Variants of a nanobody modelled against a DUF3717 domain-containing protein

The target is a DUF3717 domain-containing protein from Burkholderiaceae, and the chain used here may be only one domain of it. Everything below, structures and outcomes alike, is computed; no assay stands behind any of it.

Target sequence: MPSDTYSISELEIAINYWRERFPSRGDELALCPEASALATLYASMIVHAQQTFSFQEQNGRVRAALDAAYEVLQR

The starting binder is a nanobody of 122 residues, numbered sequentially along the chain shown rather than by an antibody scheme.

Starting binder sequence: EVQLQASGGGFVQPGGSLRLSCAASGSTLSDLDMGWFRQAPGKEREFVSAILPDEDETSYYADSVKGRFTISRDNSKNTVYLQMNSLRAEDTATYYCAPLWALIRGDEYKYWGQGTQVTVSS

Folding the sequences together gives this model.
């Protein structure tokens, strides 16, 4: 069973999954809702020098985005 | 293709000040976690400062620049700024702006641009 602990690398992979699945048109920096939710978490990790996070501590949008990405990617 | 244009660099004496600007064409910066990063020759790119898109414009700073640098945003001009005061030789680097997720390895080339050189020397 997957651990409740995610690494920053696993988050990076999930962000890229959503960016590739729903690439922006026009505004290349715009992110789909799933990528945007994950990117907000990523920004917090960068500014606080965090290397891991707890899945259960995250809001539902983040948890759903991770679950959907890793259903495909098979964590 | 998105062009993140960092500008405002130059040559300055220790103790001096510079204001860097980050503008984009083709993209709106107001909804992004924007950051300033720097890279000195032979070193890895390092985090300098970030500003979040929240209502309070929450800002973060690396310990090495805290108290000397101020990040800000002007959404009407689609521009992010870095005010650098009390500059030191150690601040010499090429400065880049990008959304924080640009640190993800697969995007390193696309968003960084050429940056703007800051040289602090007597």
């Amino acid at each position: 069973m997957p651990s409740d602990t995610y690494s920053i690398s696993e988050l990076e992979i999930a962000i890229n999954y959503w960016r590739e699945r729903f690439p922006s048109r026009g505004d290349e920096l715009a992110l789909c809702p799933e990528a945007s939710a994950l990117a907000t978490l990523y920004a917090s990790m960068i500014v606080h020098a965090q290397q891991t996070f707890s899945f259960q501590e995250q809001n539902g949008r983040v948890r759903a985005a991770l679950d959907a990405a890793y259903e495909v990617l098979q964590r | 293709e998105v062009q993140l244009q960092a500008s405002g660099g130059g040559f300055v004496q220790p103790g001096g000040s510079l204001r860097l600007s980050c503008a984009a064409s083709g993209s709106t910066l107001s909804d992004l976690d924007m950051g300033w990063f720097r890279q000195a020759p032979g070193k890895e790119r390092e985090f300098v400062s970030a500003i979040l898109p929240d209502e309070d414009e929450t800002s973060y700073y690396a310990d090495s620049v805290k108290g000397r640098f101020t990040i800000s945003r002007d959404n009407s001009k689609n521009t992010v700024y870095l005010q650098m005061n009390s500059l030191r030789a150690e601040d010499t680097a090429t400065y880049y702006c990008a959304p924080l997720w640009a640190l993800i390895r697969g995007d390193e080339y696309k968003y960084w641009g050429q940056g703007t050189q800051v040289t602090v020397s007597s």

In its modelled pose, the nanobody covers a loop of the target around Asp27 to Leu31 and the helices on either side. Framework residues Val2 and Leu4 rest on target Leu29. In CDR1, Ser27 hydrogen-bonds to target Asp27, and Thr28 reaches the same aspartate through its backbone. CDR3 does most of the work: Trp101 covers target Arg19, Leu29, Leu31 and Ala39, Leu103 meets Ile46, and Ile104 sits among Glu12, Ile15 and Tyr42. Binder Asp107 forms a salt bridge with target Arg19, and Tyr111 hydrogen-bonds to that arginine. Phe47 and Tyr60 reach target Val47 at the edge. Each variant below is compared with the parent, meaning the best design so far.

1. The first variant carries G26V in CDR1 and A50P in CDR2. In the parent, Gly26 lies lightly against target Gly26 and Asp27, and Ala50 makes slight contact with target Val47. Binding is predicted to weaken relative to the parent, which is kept. The binder shifts on the target: Val26 finds no lasting partner, Pro50 only grazes Ala43, and the Thr28 backbone hydrogen bond to Asp27 disappears. Valine's added bulk may disturb CDR1, but the two mutations are not separated.

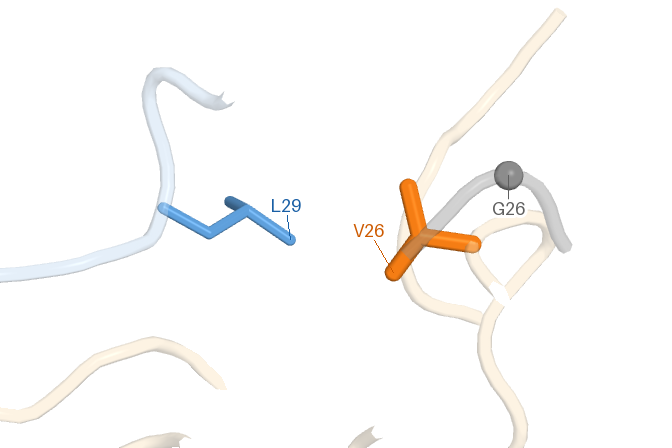
Close-up of G26V, with the old side chain gray, the new one orange and target Leu29 blue, the old binder being laid onto the new pose. Here and below, any dashes link polar atoms that lie close in one sampled model; only those that persist from model to model count as bonds in the text.

2. The next variant combines L100Y and I104H, both in CDR3. Leu100 rests on target Ala43, and Ile104 on Glu12, Ile15 and Tyr42. For this variant, the predicted binding affinity declines sharply, and the parent stands. The model gives no trustworthy placement, so there are no new contacts to interpret. One plausible factor is that both mutations bring polar groups to places where purely aliphatic side chains sat.

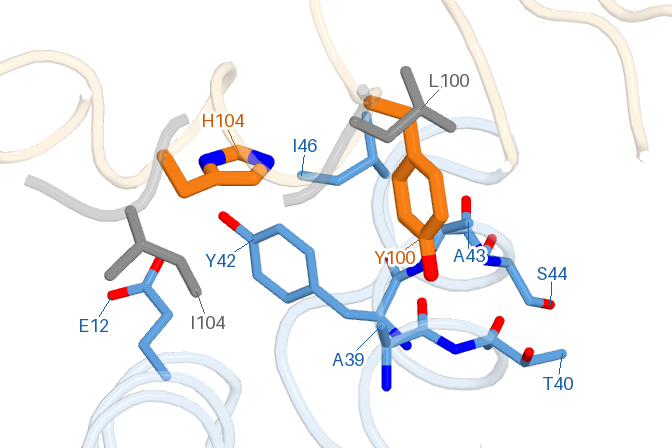
Close-up of L100Y and I104H near target residues Ala43, Tyr42 and Ile46, with the variant laid onto the earlier pose.

3. Here four mutations arrive together: G26H, T28K, P99V and W101E. Gly26 and Pro99 touch the target only lightly, at Gly26/Asp27 and Leu29 respectively. Thr28 supplies the backbone hydrogen bond to Asp27, and Trp101 covers Arg19, Leu29, Leu31 and Ala39. The modelled evaluation says the combination hurts binding badly, so the parent is unchanged. Again the pose is unreliable. Glu101 probably costs something, since a charged side chain is a poor substitute for a large aromatic one beside two leucines.

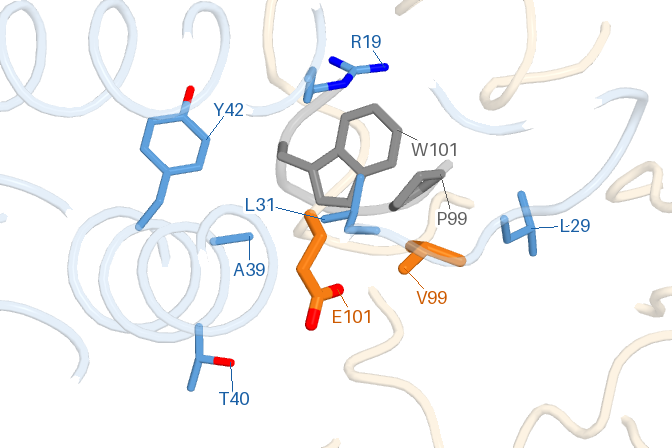
Close-up of P99V and W101E near target residues Arg19, Leu29, Leu31 and Ala39.

4. This variant pairs T28H with I104S. Thr28 holds Asp27 through its backbone, while Ile104 lies against Glu12, Ile15 and Tyr42. Binding is predicted to be weaker than the parent's, and the parent is retained. His28 keeps only a slight contact with Asp27. Ser104 stays on Glu12 and Tyr42, loses Ile15, and gains a backbone hydrogen bond to Asn16. Binder Arg105 now lies close to target Arg19, and repulsion between these like charges may contribute.

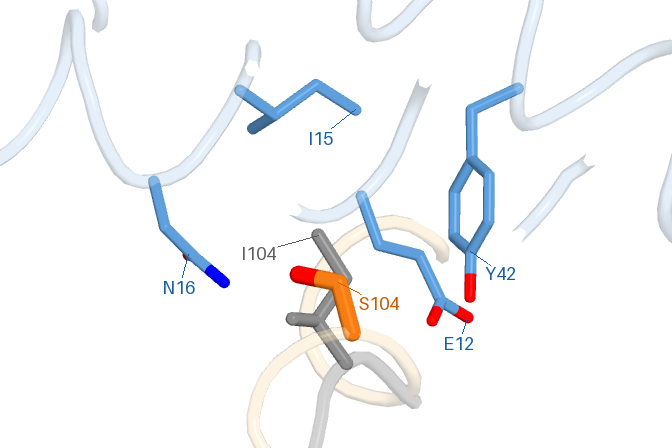
Close-up of I104S near target residues Glu12, Ile15, Asn16 and Tyr42.

5. A single mutation, S27L, tests the CDR1 serine that hydrogen-bonds to target Asp27 and leans on Leu29. For the S27L variant, the binding affinity is expected to decline, and the parent remains in place. Leu27 has no steady contact with the target. The neighboring backbone hydrogen bond from Thr28 to Asp27 is lost too, as is Leu32's contact with Leu29. Leucine has no polar side-chain group to replace serine's hydrogen bond, which is the likely reason.

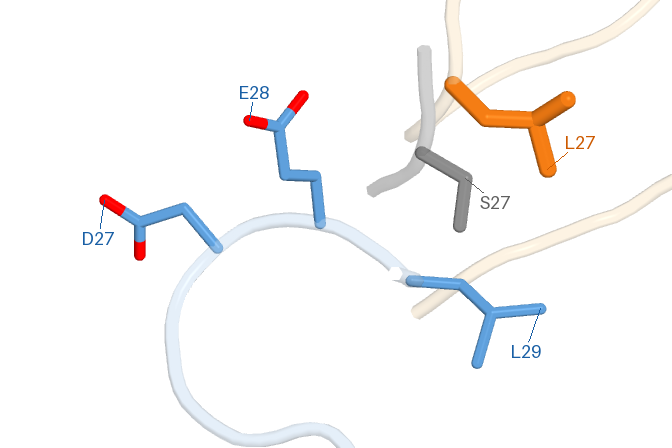
Close-up of S27L near target residues Asp27, Glu28 and Leu29.

6. The mutations now are G26S, L29V, P99A and L103K. The first three positions touch the target only lightly, around Gly26, Asp27 and Leu29; Leu103 is more engaged, lying on Ile46. Evaluated computationally, this set hurts binding severely, and the parent is kept. No dependable pose emerges. Lysine's positive charge is an unlikely match for the apolar side chain of Ile46, though the other three mutations could also matter.

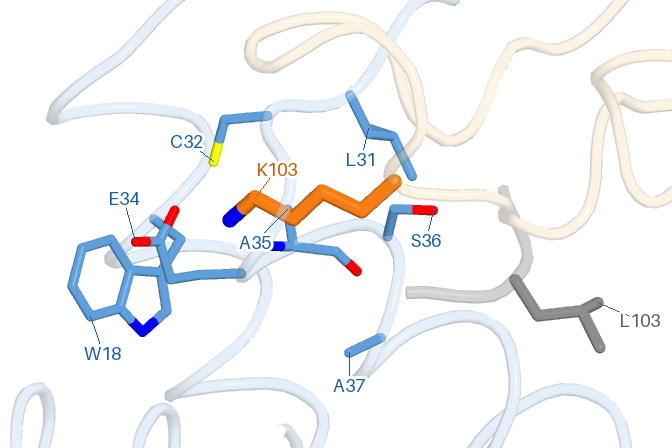
Close-up of L103K near target residues Trp18, Leu31, Glu34 and Ser36, with the variant laid onto the earlier pose.

7. W101F and I104A both trim CDR3. Trp101 covers Arg19, Leu29, Leu31 and Ala39; Ile104 sits on Glu12, Ile15 and Tyr42. Binding is predicted to improve relative to the parent, and this variant becomes the new parent. Phe101 retains Arg19, Leu29 and Leu31. Ala104 keeps all three of its partners and adds backbone hydrogen bonds to Asn16 and Tyr42, while Pro99 now rests on Leu29. Smaller side chains may let the loop approach more closely, but the gain belongs to the pair.

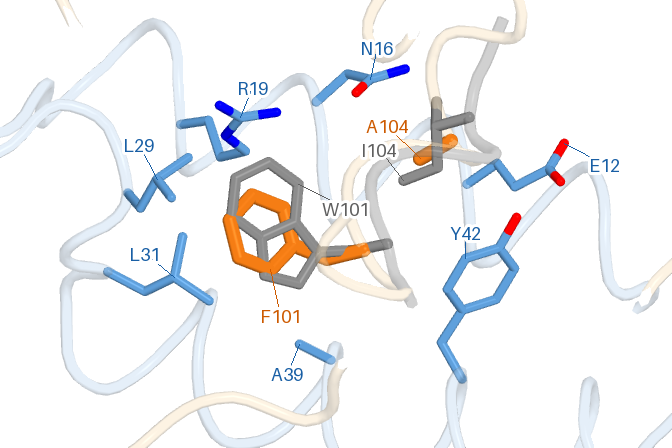
Close-up of W101F and I104A near target residues Asn16, Arg19, Leu29, Leu31 and Tyr42.

8. On this new parent come G26D, L29F, F101L and L103Y. Gly26 grazes target Asp27 and the binder's Leu29 grazes the target's Leu29. Phe101 covers Arg19, Leu29 and Leu31, and Leu103 sits on Tyr42 and Ile46. For this variant, the modelled binding affinity declines steeply, and the parent holds. The pose cannot be trusted. Asp26 would bring a negative charge toward the target's own Asp27, a possible penalty among several.

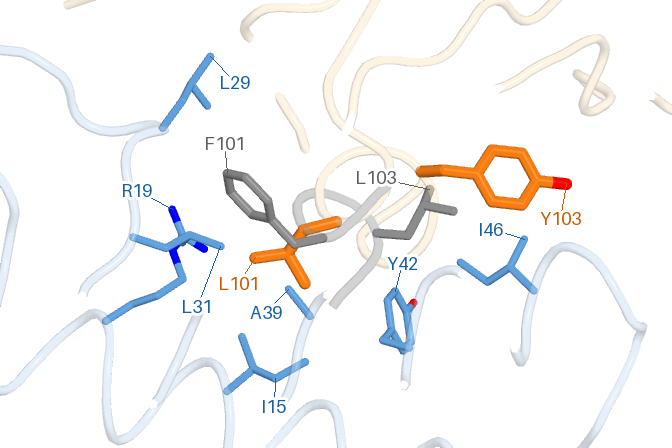
Close-up of F101L and L103Y near target residues Arg19, Leu29, Leu31, Tyr42 and Ile46.

9. Four mutations follow: T28N, D33E, L100I and R105L. Thr28 touches Asp27 lightly, Asp33 and Leu100 both rest on Ala43, and Arg105 skims Asn16 and Glu20. The computed evaluation finds that they help binding, and the variant becomes the parent. Asn28 makes a backbone hydrogen bond to Asp27, Glu33 hydrogen-bonds to Thr40, Ile100 spans Tyr42, Ala43 and Ile46, and Leu105 lies on Arg19. Glutamate's extra length may explain its reach to Thr40, but no single mutation can claim the gain.

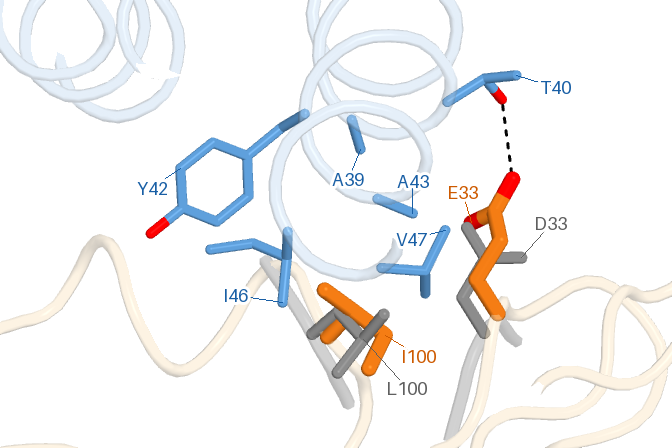
Close-up of D33E and L100I near target residues Thr40, Tyr42, Ala43 and Ile46.

10. This variant changes L32F, P99V, L103T and L105V. Leu32 and Pro99 both sit on Leu29, Leu103 on Tyr42 and Ile46, and Leu105 on Arg19. Binding is predicted to be far weaker than the parent's, which is carried on. The binder moves, and none of the four new side chains keeps a steady contact. Val2 and Ser27 also lose their holds on the target's loop. Threonine's shorter, more polar side chain is a weaker apolar partner than leucine, which may be part of the story.

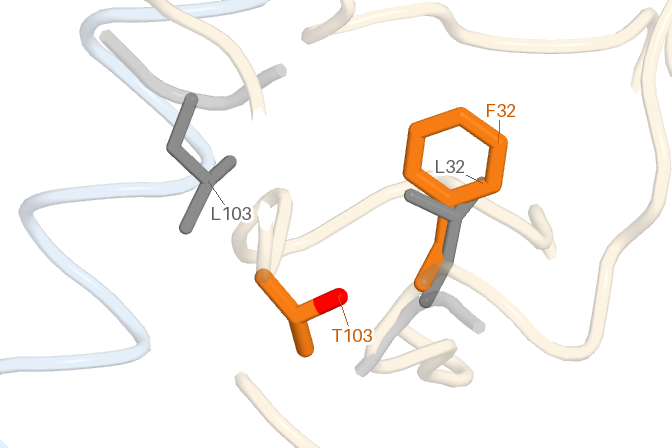
Close-up of L32F and L103T, with the old binder laid onto the new pose and no target residue close enough to be drawn.

11. N28L, L29W, F101Y and A104Y come next. Asn28 holds Asp27 through its backbone, and the binder's Leu29 lightly touches its target namesake. Phe101 covers Arg19, Leu29 and Leu31, while Ala104 rests on Glu12 and Tyr42 with backbone hydrogen bonds to Asn16 and Tyr42. For this variant, the predicted affinity falls a long way, leaving the parent as it was. There is no reliable pose. Tyrosine is much larger than the alanine it replaces at 104, so crowding is a reasonable suspicion.

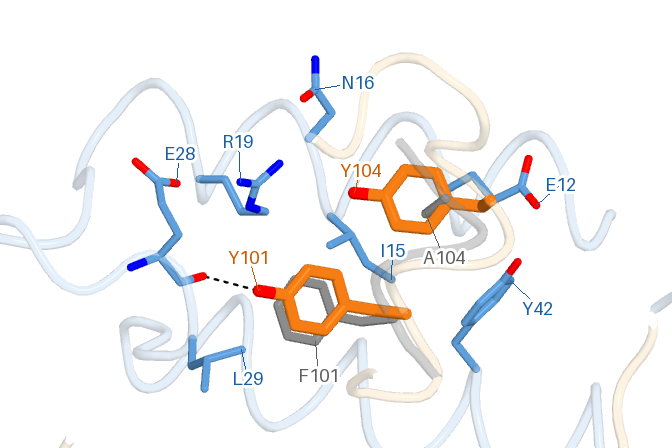
Close-up of F101Y and A104Y near target residues Glu12, Asn16, Arg19, Leu29 and Tyr42.

12. P99D stands alone. Pro99 rests on target Leu29. The modelled evaluation shows this mutation hurting binding greatly, and the parent is retained. The predicted pose falls apart, and with one mutation there is no doubt which change is responsible. An aspartate places a negative charge where an apolar residue met leucine, a likely mismatch.

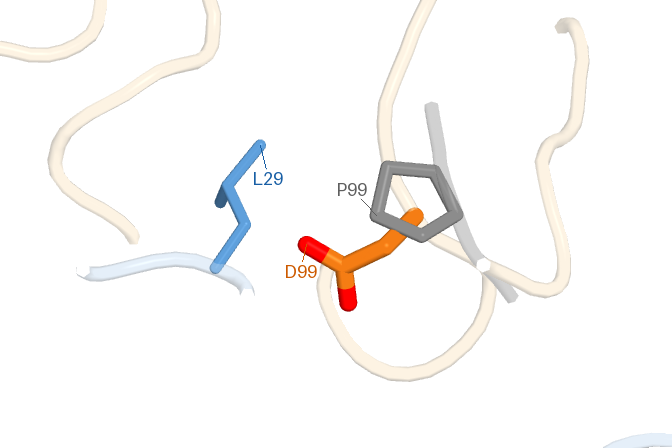
Close-up of P99D near target Leu29.

13. The mutations are N28S, F101M, L103K and L105S. They replace the backbone hydrogen bond to Asp27, the aromatic cover over Arg19, Leu29 and Leu31, the leucine on Tyr42 and Ile46, and the leucine on Arg19. Binding is predicted to weaken drastically, and the parent stays. Ser28 and Ser105 make only slight contacts, and Met101 loses Leu29. Lys103 still reaches Tyr42 and Ile46, but its charge probably suits Ile46 poorly.

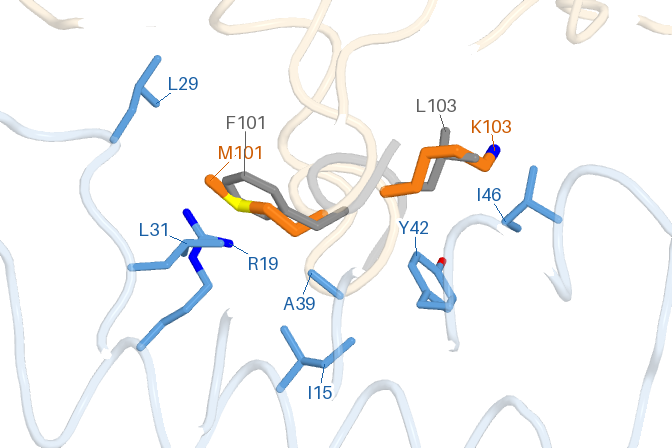
Close-up of F101M and L103K near target residues Arg19, Leu29, Leu31, Tyr42 and Ile46.

14. Here L32F, E33T, A104V and L105A are combined. Leu32 sits on Leu29, Glu33 hydrogen-bonds to Thr40, Ala104 has its backbone bonds to Asn16 and Tyr42, and Leu105 covers Arg19. For this variant, the binding affinity is predicted to decline heavily; the parent is unchanged. Phe32 keeps Leu29, but Thr33 touches only Ala43, Val104 loses the bond to Tyr42, and Ala105 hardly meets Arg19. Threonine is shorter than glutamate, which may account for the lost contact with Thr40.

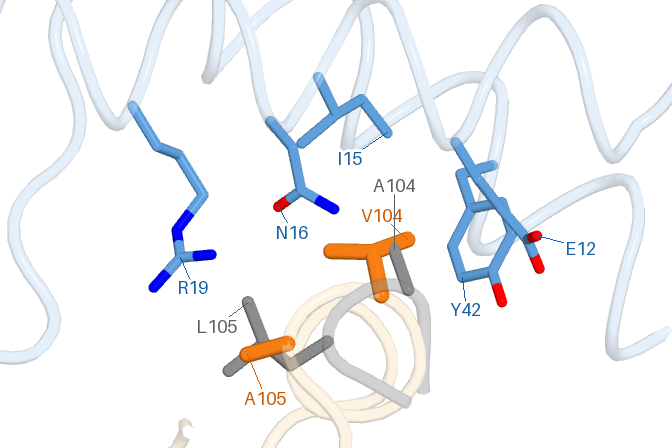
Close-up of A104V and L105A near target residues Glu12, Ile15, Asn16, Arg19 and Tyr42.

15. S27T, F101V, L103I and A104Y are introduced together. Ser27 bonds to Asp27 and touches Leu29; Phe101, Leu103 and Ala104 hold their usual places on the helices and loop. The combination is computed to hurt binding severely, so the parent persists. Thr27 preserves both serine contacts. Val101, however, loses Leu29 and Leu31, Ile103 has no steady partner, and Tyr104 gives up both backbone hydrogen bonds. The bulk of Tyr104 may be displacing its neighbors.

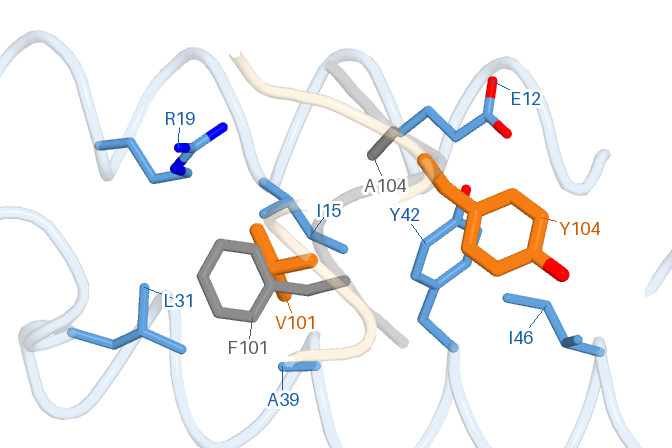
Close-up of F101V and A104Y near target residues Glu12, Arg19, Leu31, Tyr42 and Ile46.

16. This variant has A50V and I100F. Ala50 brushes Val47, and Ile100 rests on Tyr42, Ala43 and Ile46. Binding is predicted to be much weaker than the parent's, and the parent remains. Val50 still brushes Val47; Phe100 keeps Ala43 and Ile46 but loses Tyr42, and Leu105 comes away from Arg19. Phenylalanine's larger ring may fit less well, though these modest contact changes do not fully explain so large a drop.

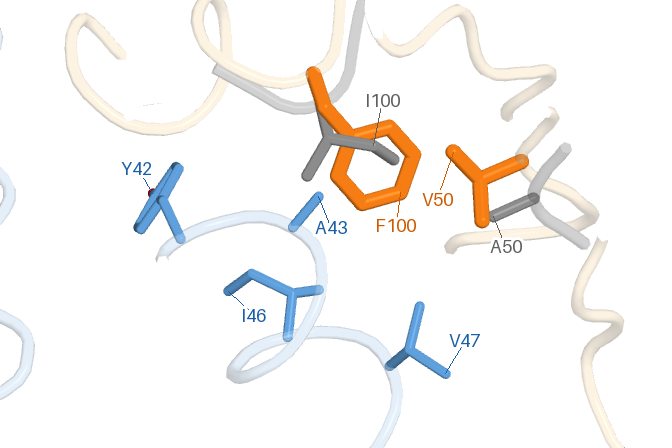
Close-up of A50V and I100F near target residues Tyr42, Ala43, Ile46 and Val47.

17. N28T, P99A, I100V and L103F alter the backbone bond to Asp27, the proline on Leu29, the isoleucine on Tyr42, Ala43 and Ile46, and the leucine on Tyr42 and Ile46. For this variant, the modelled affinity drops markedly, and the parent is kept. No credible pose results, so the contacts cannot show which mutation matters most. Alanine and valine do offer less apolar surface than the residues they replace.

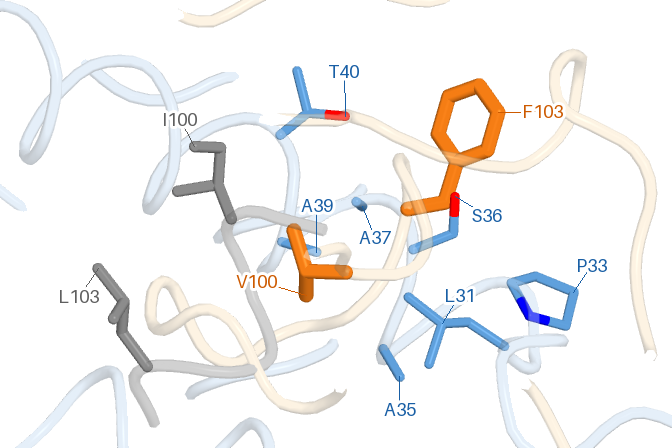
Close-up of I100V and L103F near target residues Leu31, Pro33, Ala39 and Thr40, with the variant laid onto the earlier pose.

18. G106P is a single mutation in CDR3, at a glycine with no steady target contact. Computed binding is helped by it, and the variant becomes the parent. Pro106 only grazes Asn16, so direct contact explains little. Proline is more rigid than glycine, and a steadier loop is a possible reason.

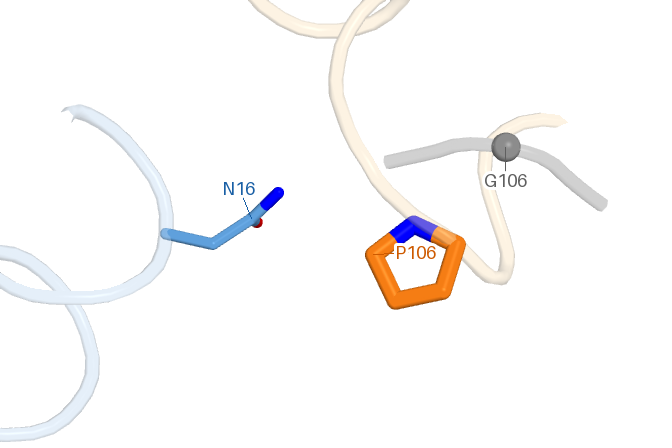
Close-up of G106P near target Asn16.

19. F101L tests the aromatic position alone. Phe101 now covers Arg19, Leu29, Leu31 and Ala39. Binding is predicted to weaken relative to the parent, which stays. Leu101 keeps only Leu31. Ser27 loses its contact with Leu29 and Glu33 its contact with Thr40, while Tyr111 gains a hydrogen bond to Glu28. Leucine lacks the broad aromatic face of phenylalanine, which likely explains the lost coverage.

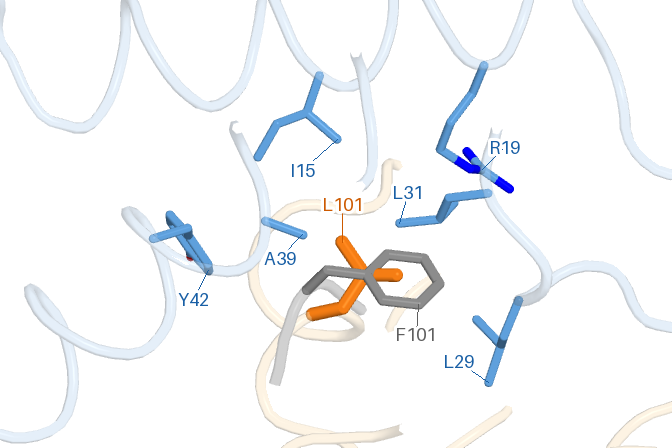
Close-up of F101L near target residues Arg19, Leu29, Leu31 and Ala39.

The best design overall is therefore the G106P variant, which also carries T28N, D33E, L100I, W101F, I104A and R105L. It is predicted to bind far better than the starting nanobody.

Final binder sequence: EVQLQASGGGFVQPGGSLRLSCAASGSNLSDLEMGWFRQAPGKEREFVSAILPDEDETSYYADSVKGRFTISRDNSKNTVYLQMNSLRAEDTATYYCAPIFALALPDEYKYWGQGTQVTVSS

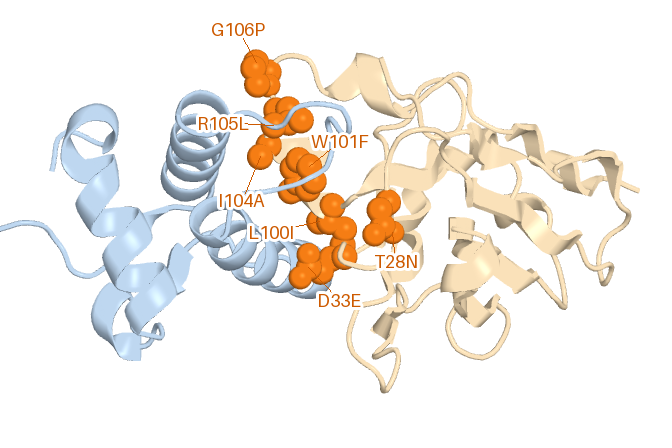
The whole final complex, with the target pale blue, the binder pale orange and the side chains that differ from the start shown as orange spheres.

Taken together, the predictions favor a binder that grips the target's Asp27 to Leu31 loop while laying a mostly apolar CDR3 across its helices. The clearest lessons come from single mutations. Position 101 favors an aromatic side chain, with phenylalanine covering Arg19, Leu29, Leu31 and Ala39 better than leucine. Position 99 needs an apolar residue against Leu29, and aspartate is strongly disfavored. Position 27 favors a small hydroxyl side chain that can bond to Asp27; threonine keeps that bond, but was tried only in a losing combination. Proline at 106 helps despite slight contact.

Other preferences are less certain because the mutations came together. Glutamate at 33 suits Thr40, isoleucine at 100 suits Tyr42, Ala43 and Ile46, and leucine at 105 lies well on Arg19. Alanine at 104 accompanies useful backbone hydrogen bonds, whereas histidine, serine, valine and tyrosine there appear only in weaker variants. Leucine at 103 was never improved upon, and lysine, with its charge beside Ile46, looks especially doubtful. Replacements for Gly26 also appear only in losing combinations, so that glycine is best left alone. Above all, the predictions advise against putting charge on Leu29 or giving up the aromatic cover at 101.